The target is a head decoration protein, a kind of protein that attaches to the outside of a bacteriophage capsid.

Target sequence: MTYVEELQGVHYDELIGGTAVTPIIKNVTLSGVTKDTDLARGTLLALAPTTGKYSVLVKPTGTANDTMIAKAVLAKAVHQDGSGDLVVPVYIAGMFNREKLIVPAEDTVEVHEEELRDVGIYLTSVKA

Starting binder, a 63-residue miniprotein with two helices: SDFFINIIANILDKIIDYIYDYLKKKIEEEGGDKKKKEKELRDFIFQLYYIKDIFLYILKQNL

The predicted pose of the binder on its target:
């Protein structure tokens, strides 16, 4: 086993897309994550304003609700061992490369760009 | 490639994990208001991850 093989489990993911808008990280309550779910860093999250809890973004449909509006970016991967709420770090402002954001199946990050901009989250592109 | 940056990222993650594990053990050994101390530890560790993200971005831009 080589030193490089030992390190292959962690690599720079280029989530941060710039510093012209300062990233703001916050500890938040994440609800609704079922047991044995893994959420990757870069996952878009919604906010329930009545409870102040975040949840995994749901693809927008014709009957819009708060779970379909992106408000934050998960800053660190998380695994749910149980069924309760999690406390996780999220970015609530900053500049992030669109290619590194994770949306629900059959959704696109472009659908959420204006709502993210409204809260101070701006999308950039990874440079070749 | 990003080989150098990935090595640095891995080293920083391991350092942060070590700091977390060390301070977590100290909180468990000490007793007292563990909920408050654990919140302070979590906030501190998340600030370290924030610093790591900014540092790696700046490093990448200057390579």
């Amino acid at each position: 086993m080589t030193y490089v093989e030992e390190l292959q489990g962690v690599h720079y993911d280029e989530l941060i897309g710039g510093t012209a808008v300062t990233p703001i990280i916050k500890n938040v309550t994440l609800s609704g994550v079922t047991k044995d779910t893994d959420l990757a860093r870069g996952t878009l999250l919604a906010l329930a304003p009545t409870t102040g809890k975040y949840s995994v973004l749901v693809k927008p449909t014709g009957t819009a609700n708060d779970t379909m509006i992106a408000k934050a970016v998960l800053a660190k991967a998380v695994h749910q061992d149980g069924s309760g709420d999690l406390v996780v770090p999220v970015y609530i402002a900053g500049m992030f490369n669109r290619e590194k954001l994770i949306v629900p199946a059959e959704d696109t990050v472009e659908v959420h760009e204006e709502e993210l901009r409204d809260v101070g989250i701006y999308l950039t592109s990874v440079k070749a | 490639s990003d080989f150098f940056i990935n090595i640095i990222a891995n080293i920083l993650d391991k350092i942060i994990d070590y700091i977390y594990d060390y301070l977590k053990k100290k909180i468990e050994e000490e007793g007292g208001d563990k909920k408050k101390k654990e919140k302070e530890l979590r906030d501190f560790i998340f600030q370290l991850y924030y610093i790591k993200d900014i540092f790696l971005y700046i490093l990448k831009q200057n390579l």

The site on the target combines strands (Ile24, Ile25, Asn27, Val87 to Pro89, and Tyr91) with loop residues between Val10 and Pro23, the positively charged Arg41 and Lys76, and the helical Leu7. All structures and binding outcomes here are computed, not measured.

Each step makes one or more replacements in the template, meaning the best binder so far. The first template is the starting binder, which has no reliably predicted position on the target.

## Step 1: Q47I

Does Q47I bring stronger predicted binding than the template's? No, the two are about level. Neither glutamine nor the more hydrophobic isoleucine at this second-helix position gives a dependable binding arrangement, so there are no contacts to compare. Gln47 stays.

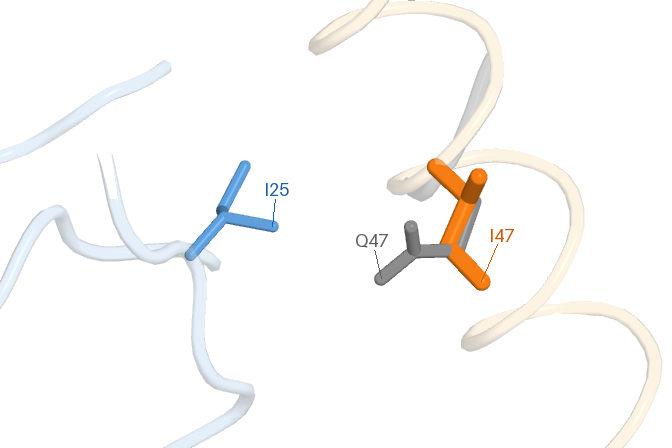
Q47I beside target Ile25, with the old side chain in gray, the new one in orange and the target in blue. Dashes in these pictures mark polar contacts in a single prediction; the discussion ignores those that don't recur across predictions.

## Step 2: Y50R

Does Y50R help or hurt? It helps greatly in the prediction and becomes the template. The previously unplaced binder now docks, with Arg50 on its second helix hydrogen bonding to target Thr22 and the backbone of Pro23 while resting against Ile25 and Tyr91. Arginine probably suits this spot because its long stem covers hydrophobic surface and its tip donates several hydrogen bonds.

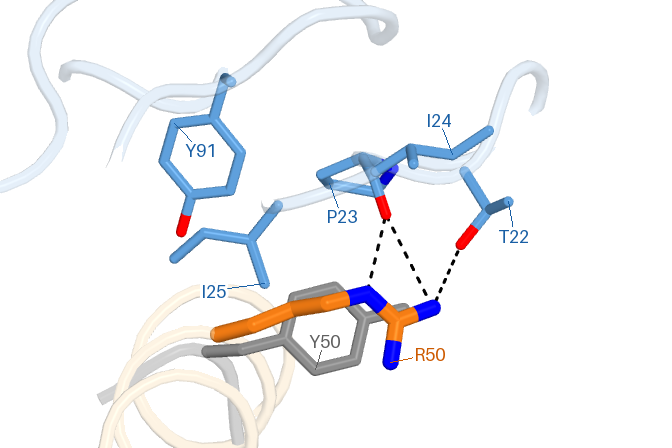
Y50R among target Thr22, Pro23, Ile24, Ile25 and Tyr91.

## Step 3: F3Y+D43N+K60L

Is F3Y+D43N+K60L a gain or a loss for binding? Seemingly a large predicted loss, so the template stands. Binder Phe3 originally lies against target Val4, binder Asp43 hydrogen bonds to target Asn27, and binder Lys60 leans on target Tyr12. The variant cannot be placed reliably, and this step alone cannot assign the blame.

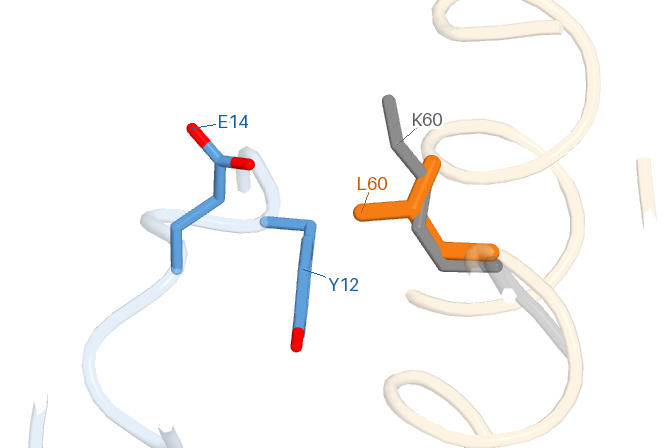
K60L near target Tyr12 and Glu14.

## Step 4: I58D

Does I58D strengthen modelled binding? No, it roughly matches the template and is set aside. Ile58, on the second helix, has no consistent partner, and aspartate only grazes target Thr19. The position seems too peripheral for the new charge to matter.

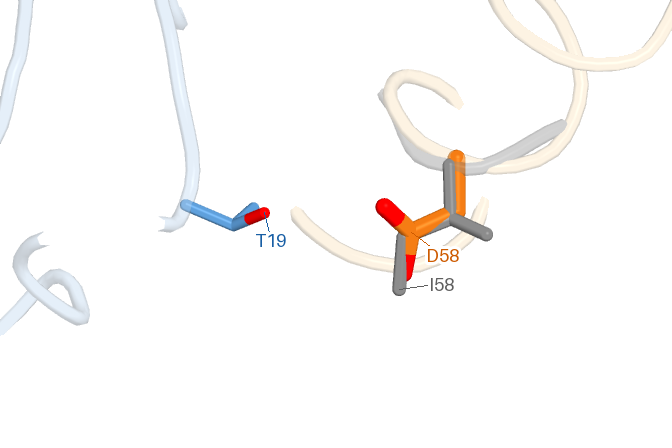
I58D near target Thr19.

## Step 5: F3Y

Does F3Y alone help or hurt? Neither, by prediction, and Phe3 stays. This first-helix residue trades its contact with target Val4 for a faint touch on Gln8. The loss in step 3 therefore more likely comes from D43N, K60L or the combination of replacements.

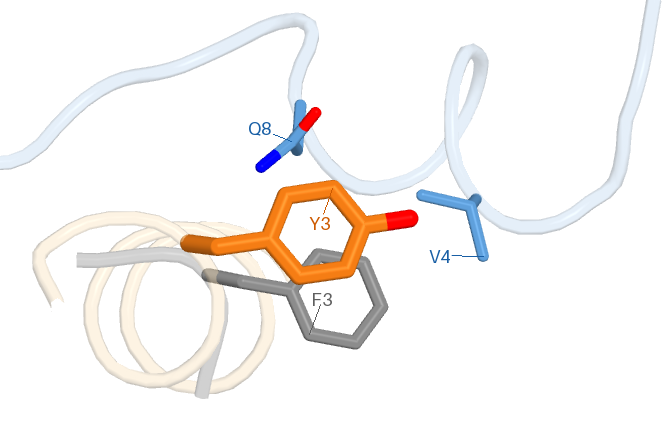
F3Y with target Val4 and Gln8.

## Step 6: D53M

Would you call D53M a gain or a loss? The prediction is a heavy loss, and it is dropped. Binder Asp53, on the second helix, forms a salt bridge with target Arg41, hydrogen bonds to Tyr91 and touches Ile16. Methionine is uncharged and poor at hydrogen bonding, which plausibly explains why the variant finds no dependable placement.

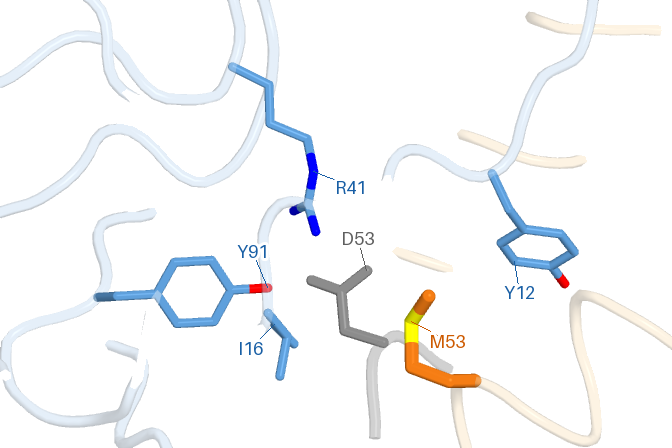
D53M among target Tyr12, Ile16, Arg41 and Tyr91.

## Step 7: R50P

Does R50P give stronger binding than the template? No, predicted binding weakens sharply, and Arg50 stays. Proline still meets target Ile25 and Tyr91 but loses the hydrogen bonds to Thr22 and Pro23. Hydrophobic contact alone appears insufficient, although proline may also distort the binder's helix.

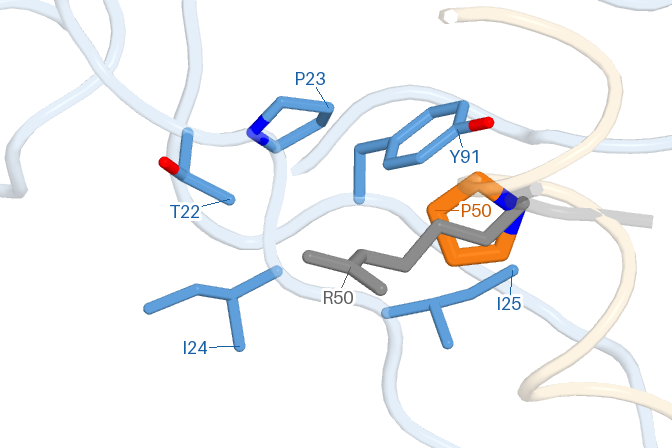
R50P with target Thr22 through Ile25 and Tyr91.

## Step 8: R50I

Does R50I help or hurt? It hurts badly in the model and is discarded. Isoleucine cannot make arginine's hydrogen bonds to target Thr22 and Pro23, and the binder loses its defined position. Tyrosine, proline and isoleucine all fare poorly here, suggesting that arginine's reach and polar tip matter.

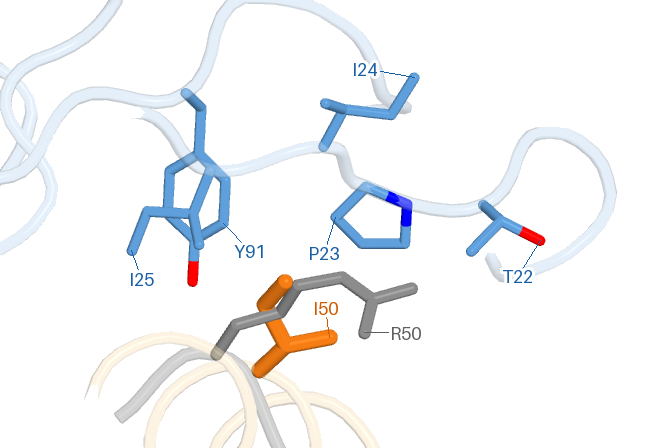
R50I with target Thr22 through Ile25 and Tyr91.

## Step 9: F46Y

Is F46Y a gain or a loss? Seemingly a wash for predicted binding, so Phe46 remains. From the second helix, its ring covers target Ile25, Asn27, Val88 and Pro89. Tyrosine keeps Asn27 and Pro89 and exchanges the other two for Lys76, so this patch apparently accepts either aromatic ring.

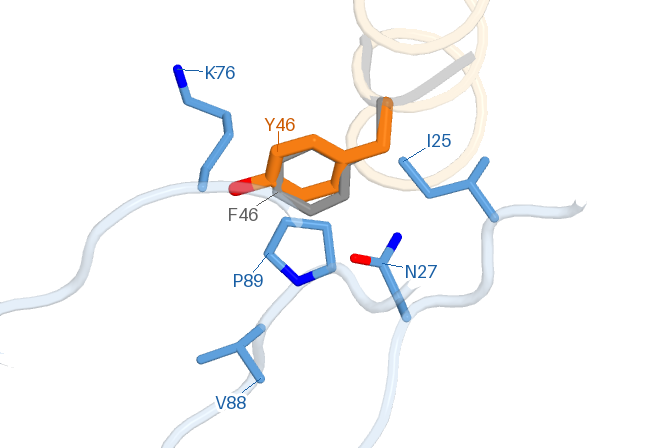
F46Y among target Ile25, Asn27, Lys76, Val88 and Pro89.

## Step 10: Y49E+R50K+D53A

Does Y49E+R50K+D53A strengthen binding? No, computed binding is far weaker, and the template is kept. No reliable complex remains to show what becomes of binder Tyr49's contact with target Lys76 or the polar bonds of binder Arg50 and Asp53. Alanine cannot pair with target Arg41, and lysine has fewer hydrogen-bonding options than arginine. Both are plausible causes, but none of the three replacements is isolated.

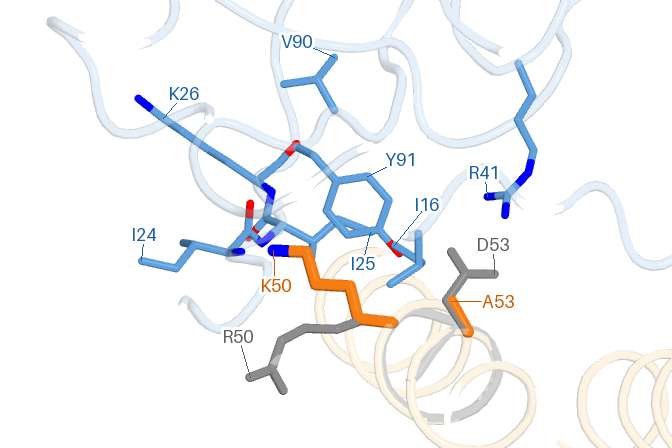
R50K+D53A, with the variant laid onto the template's pose, near target Ile16, Ile25, Arg41 and Tyr91.

## Step 11: L56F

Does L56F help or hurt? It hurts predicted binding, and Leu56 stays. Both side chains reach from the second helix to target Tyr12. Elsewhere, binder Asn10 gains a contact with target Leu7, while binder Asp13 loses one with target Val10. The bulkier ring may shift how the first helix sits.

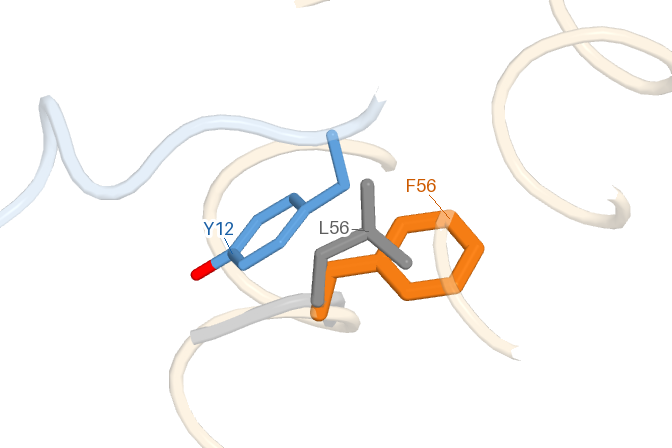
L56F beside target Tyr12.

## Step 12: D21K+Y49D+I58D

Would you expect a gain or a loss from D21K+Y49D+I58D? A gain is predicted, and all three enter the template. Where binder Tyr49 simply rests against target Lys76, Asp49 keeps the contact and adds a salt bridge. Position 21, on the first helix, has no lasting contact before or after, and Asp58 merely brushes target Thr19, as it does to no clear effect in step 4. The new charge pair is a plausible explanation, but Y49D is not tested alone, so the credit belongs to the set.

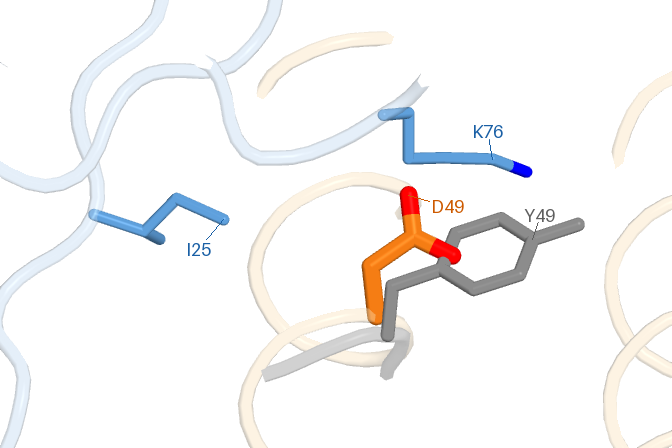
Y49D near target Ile25 and Lys76.

## Step 13: K60S

Does K60S improve on the new template? No, predicted binding is about the same, and Lys60 stays. Serine preserves the contact with target Tyr12, while binder Asn10 gains a hydrogen bond to the backbone of target Glu6 and a contact with Leu7. Position 60 does not seem to require a long, charged side chain.

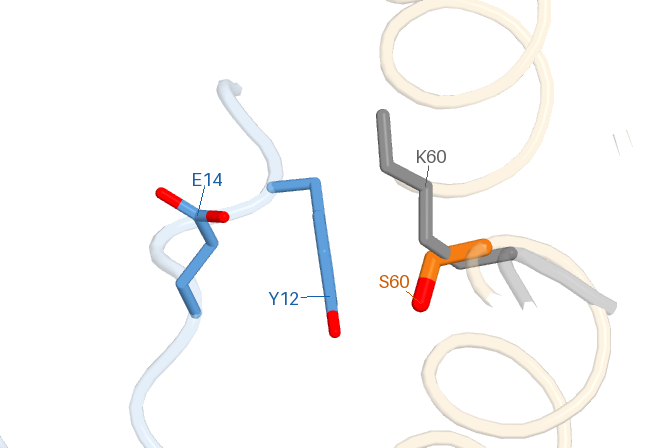
K60S near target Tyr12 and Glu14.

## Step 14: L56F+Y57Q+D58R

Does L56F+Y57Q+D58R help or hurt? It hurts severely in the prediction and is not kept. In the template, binder Tyr57 lies along the target loop from Ile16 to Thr19, binder Leu56 meets target Tyr12, and binder Asp58 skims target Thr19. The variant has no trustworthy placement. L56F is already unfavorable in step 11, and losing the broad tyrosine ring may add to the harm, but Y57Q cannot be separated from D58R.

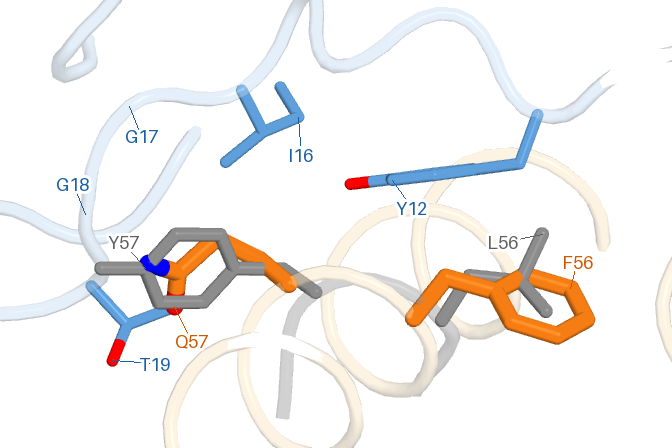
L56F+Y57Q with target Tyr12 and Ile16 through Thr19.

## Step 15: L56K

Is L56K a gain or a loss? Seemingly a large loss in modelled binding, so Leu56 stays. Lysine still touches target Tyr12 but puts a positive charge near target Arg41, and binder Asp13 again loses target Val10. Repulsion may explain why lysine costs so much, while the contact lost with both lysine and phenylalanine suggests that leucine's shape also matters.

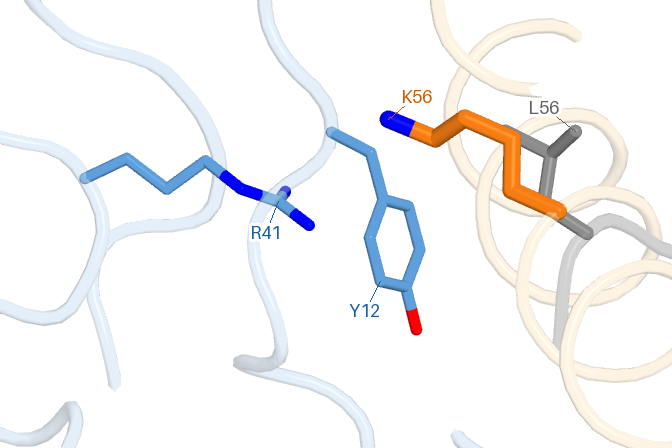
L56K near target Tyr12 and Arg41.

## Step 16: R42L

Does R42L bring stronger binding than the template's? Yes, stronger binding is predicted, and Leu42 is carried forward. Both the old and new residues on the second helix contact target Val87, so the contacts alone do not explain the gain. Leucine may simply be a better neighbor for nonpolar valine than a charged arginine is.

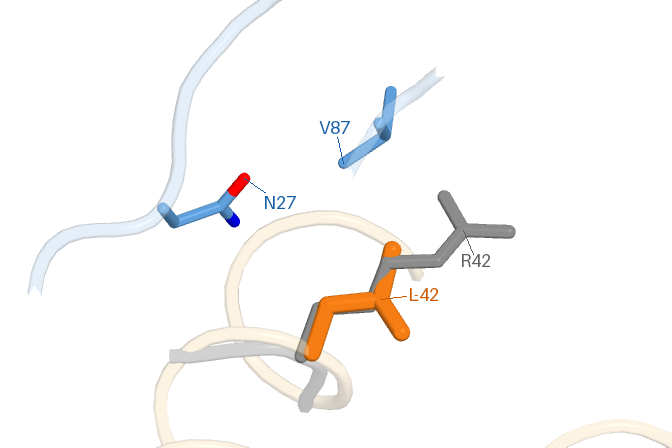
R42L near target Asn27 and Val87.

## Step 17: E28K

Does E28K help or hurt? Neither, as computed, and Glu28 stays. This first-helix position makes no persistent target contact with either charge. Binder Asn10 picks up a hydrogen bond to the backbone of target Val10, without evident benefit.

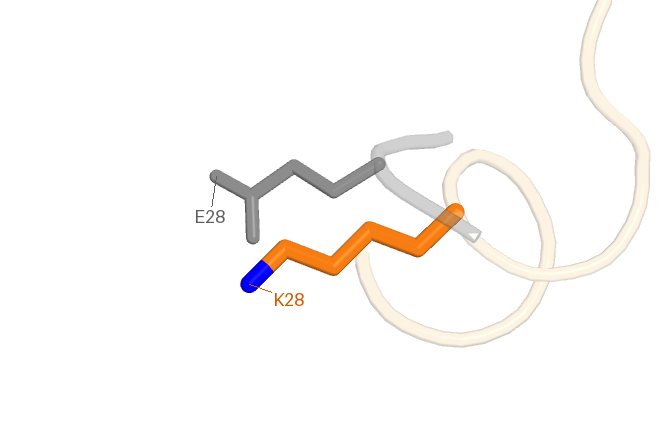
E28K, with no target residue close enough to be drawn.

## The resulting binder

The best design overall comes from step 16. It carries D21K+R42L+Y49D+Y50R+I58D, has a confidently modelled interface, and is predicted to bind far better than the starting binder.

Final sequence: SDFFINIIANILDKIIDYIYKYLKKKIEEEGGDKKKKEKELLDFIFQLDRIKDIFLYDLKQNL

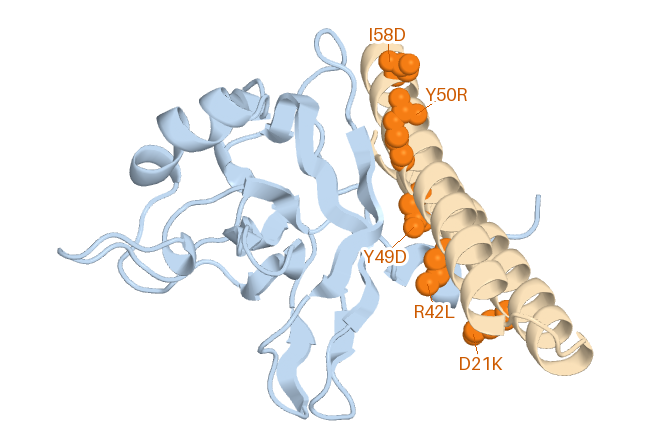
The final complex, with the target in pale blue, the binder in pale orange and side chains that differ from the start as orange spheres.

## What does this target want from a binder?

The predictions favor an interface carried mainly by the binder's second helix, with charged residues at its center. Position 50 does best with arginine, which hydrogen bonds to target Thr22 and Pro23, and position 53 with aspartate, which pairs with target Arg41 and Tyr91. Acidic residues also appear to suit target Lys76, which forms salt bridges with binder Asp49 and Asp13, although binder Lys52 remains nearby.

Around this center, the predictions favor hydrophobic contacts: leucine at 42 against target Val87, an aromatic ring at 46 over target Asn27 and Pro89, and leucine at 56 against target Tyr12. Binder Tyr57 along the target's loop and binder Asp43 at target Asn27 seem worth keeping, though they are changed only in combinations. The first helix adds contacts with target Leu7 and Val10 through Tyr12, while the single replacements tried at binder positions 3, 28, 58 and 60 make little difference.

The predictions argue against tyrosine, isoleucine or proline at 50, against giving up the acid at 53, and against a bulky ring or a positive charge at 56.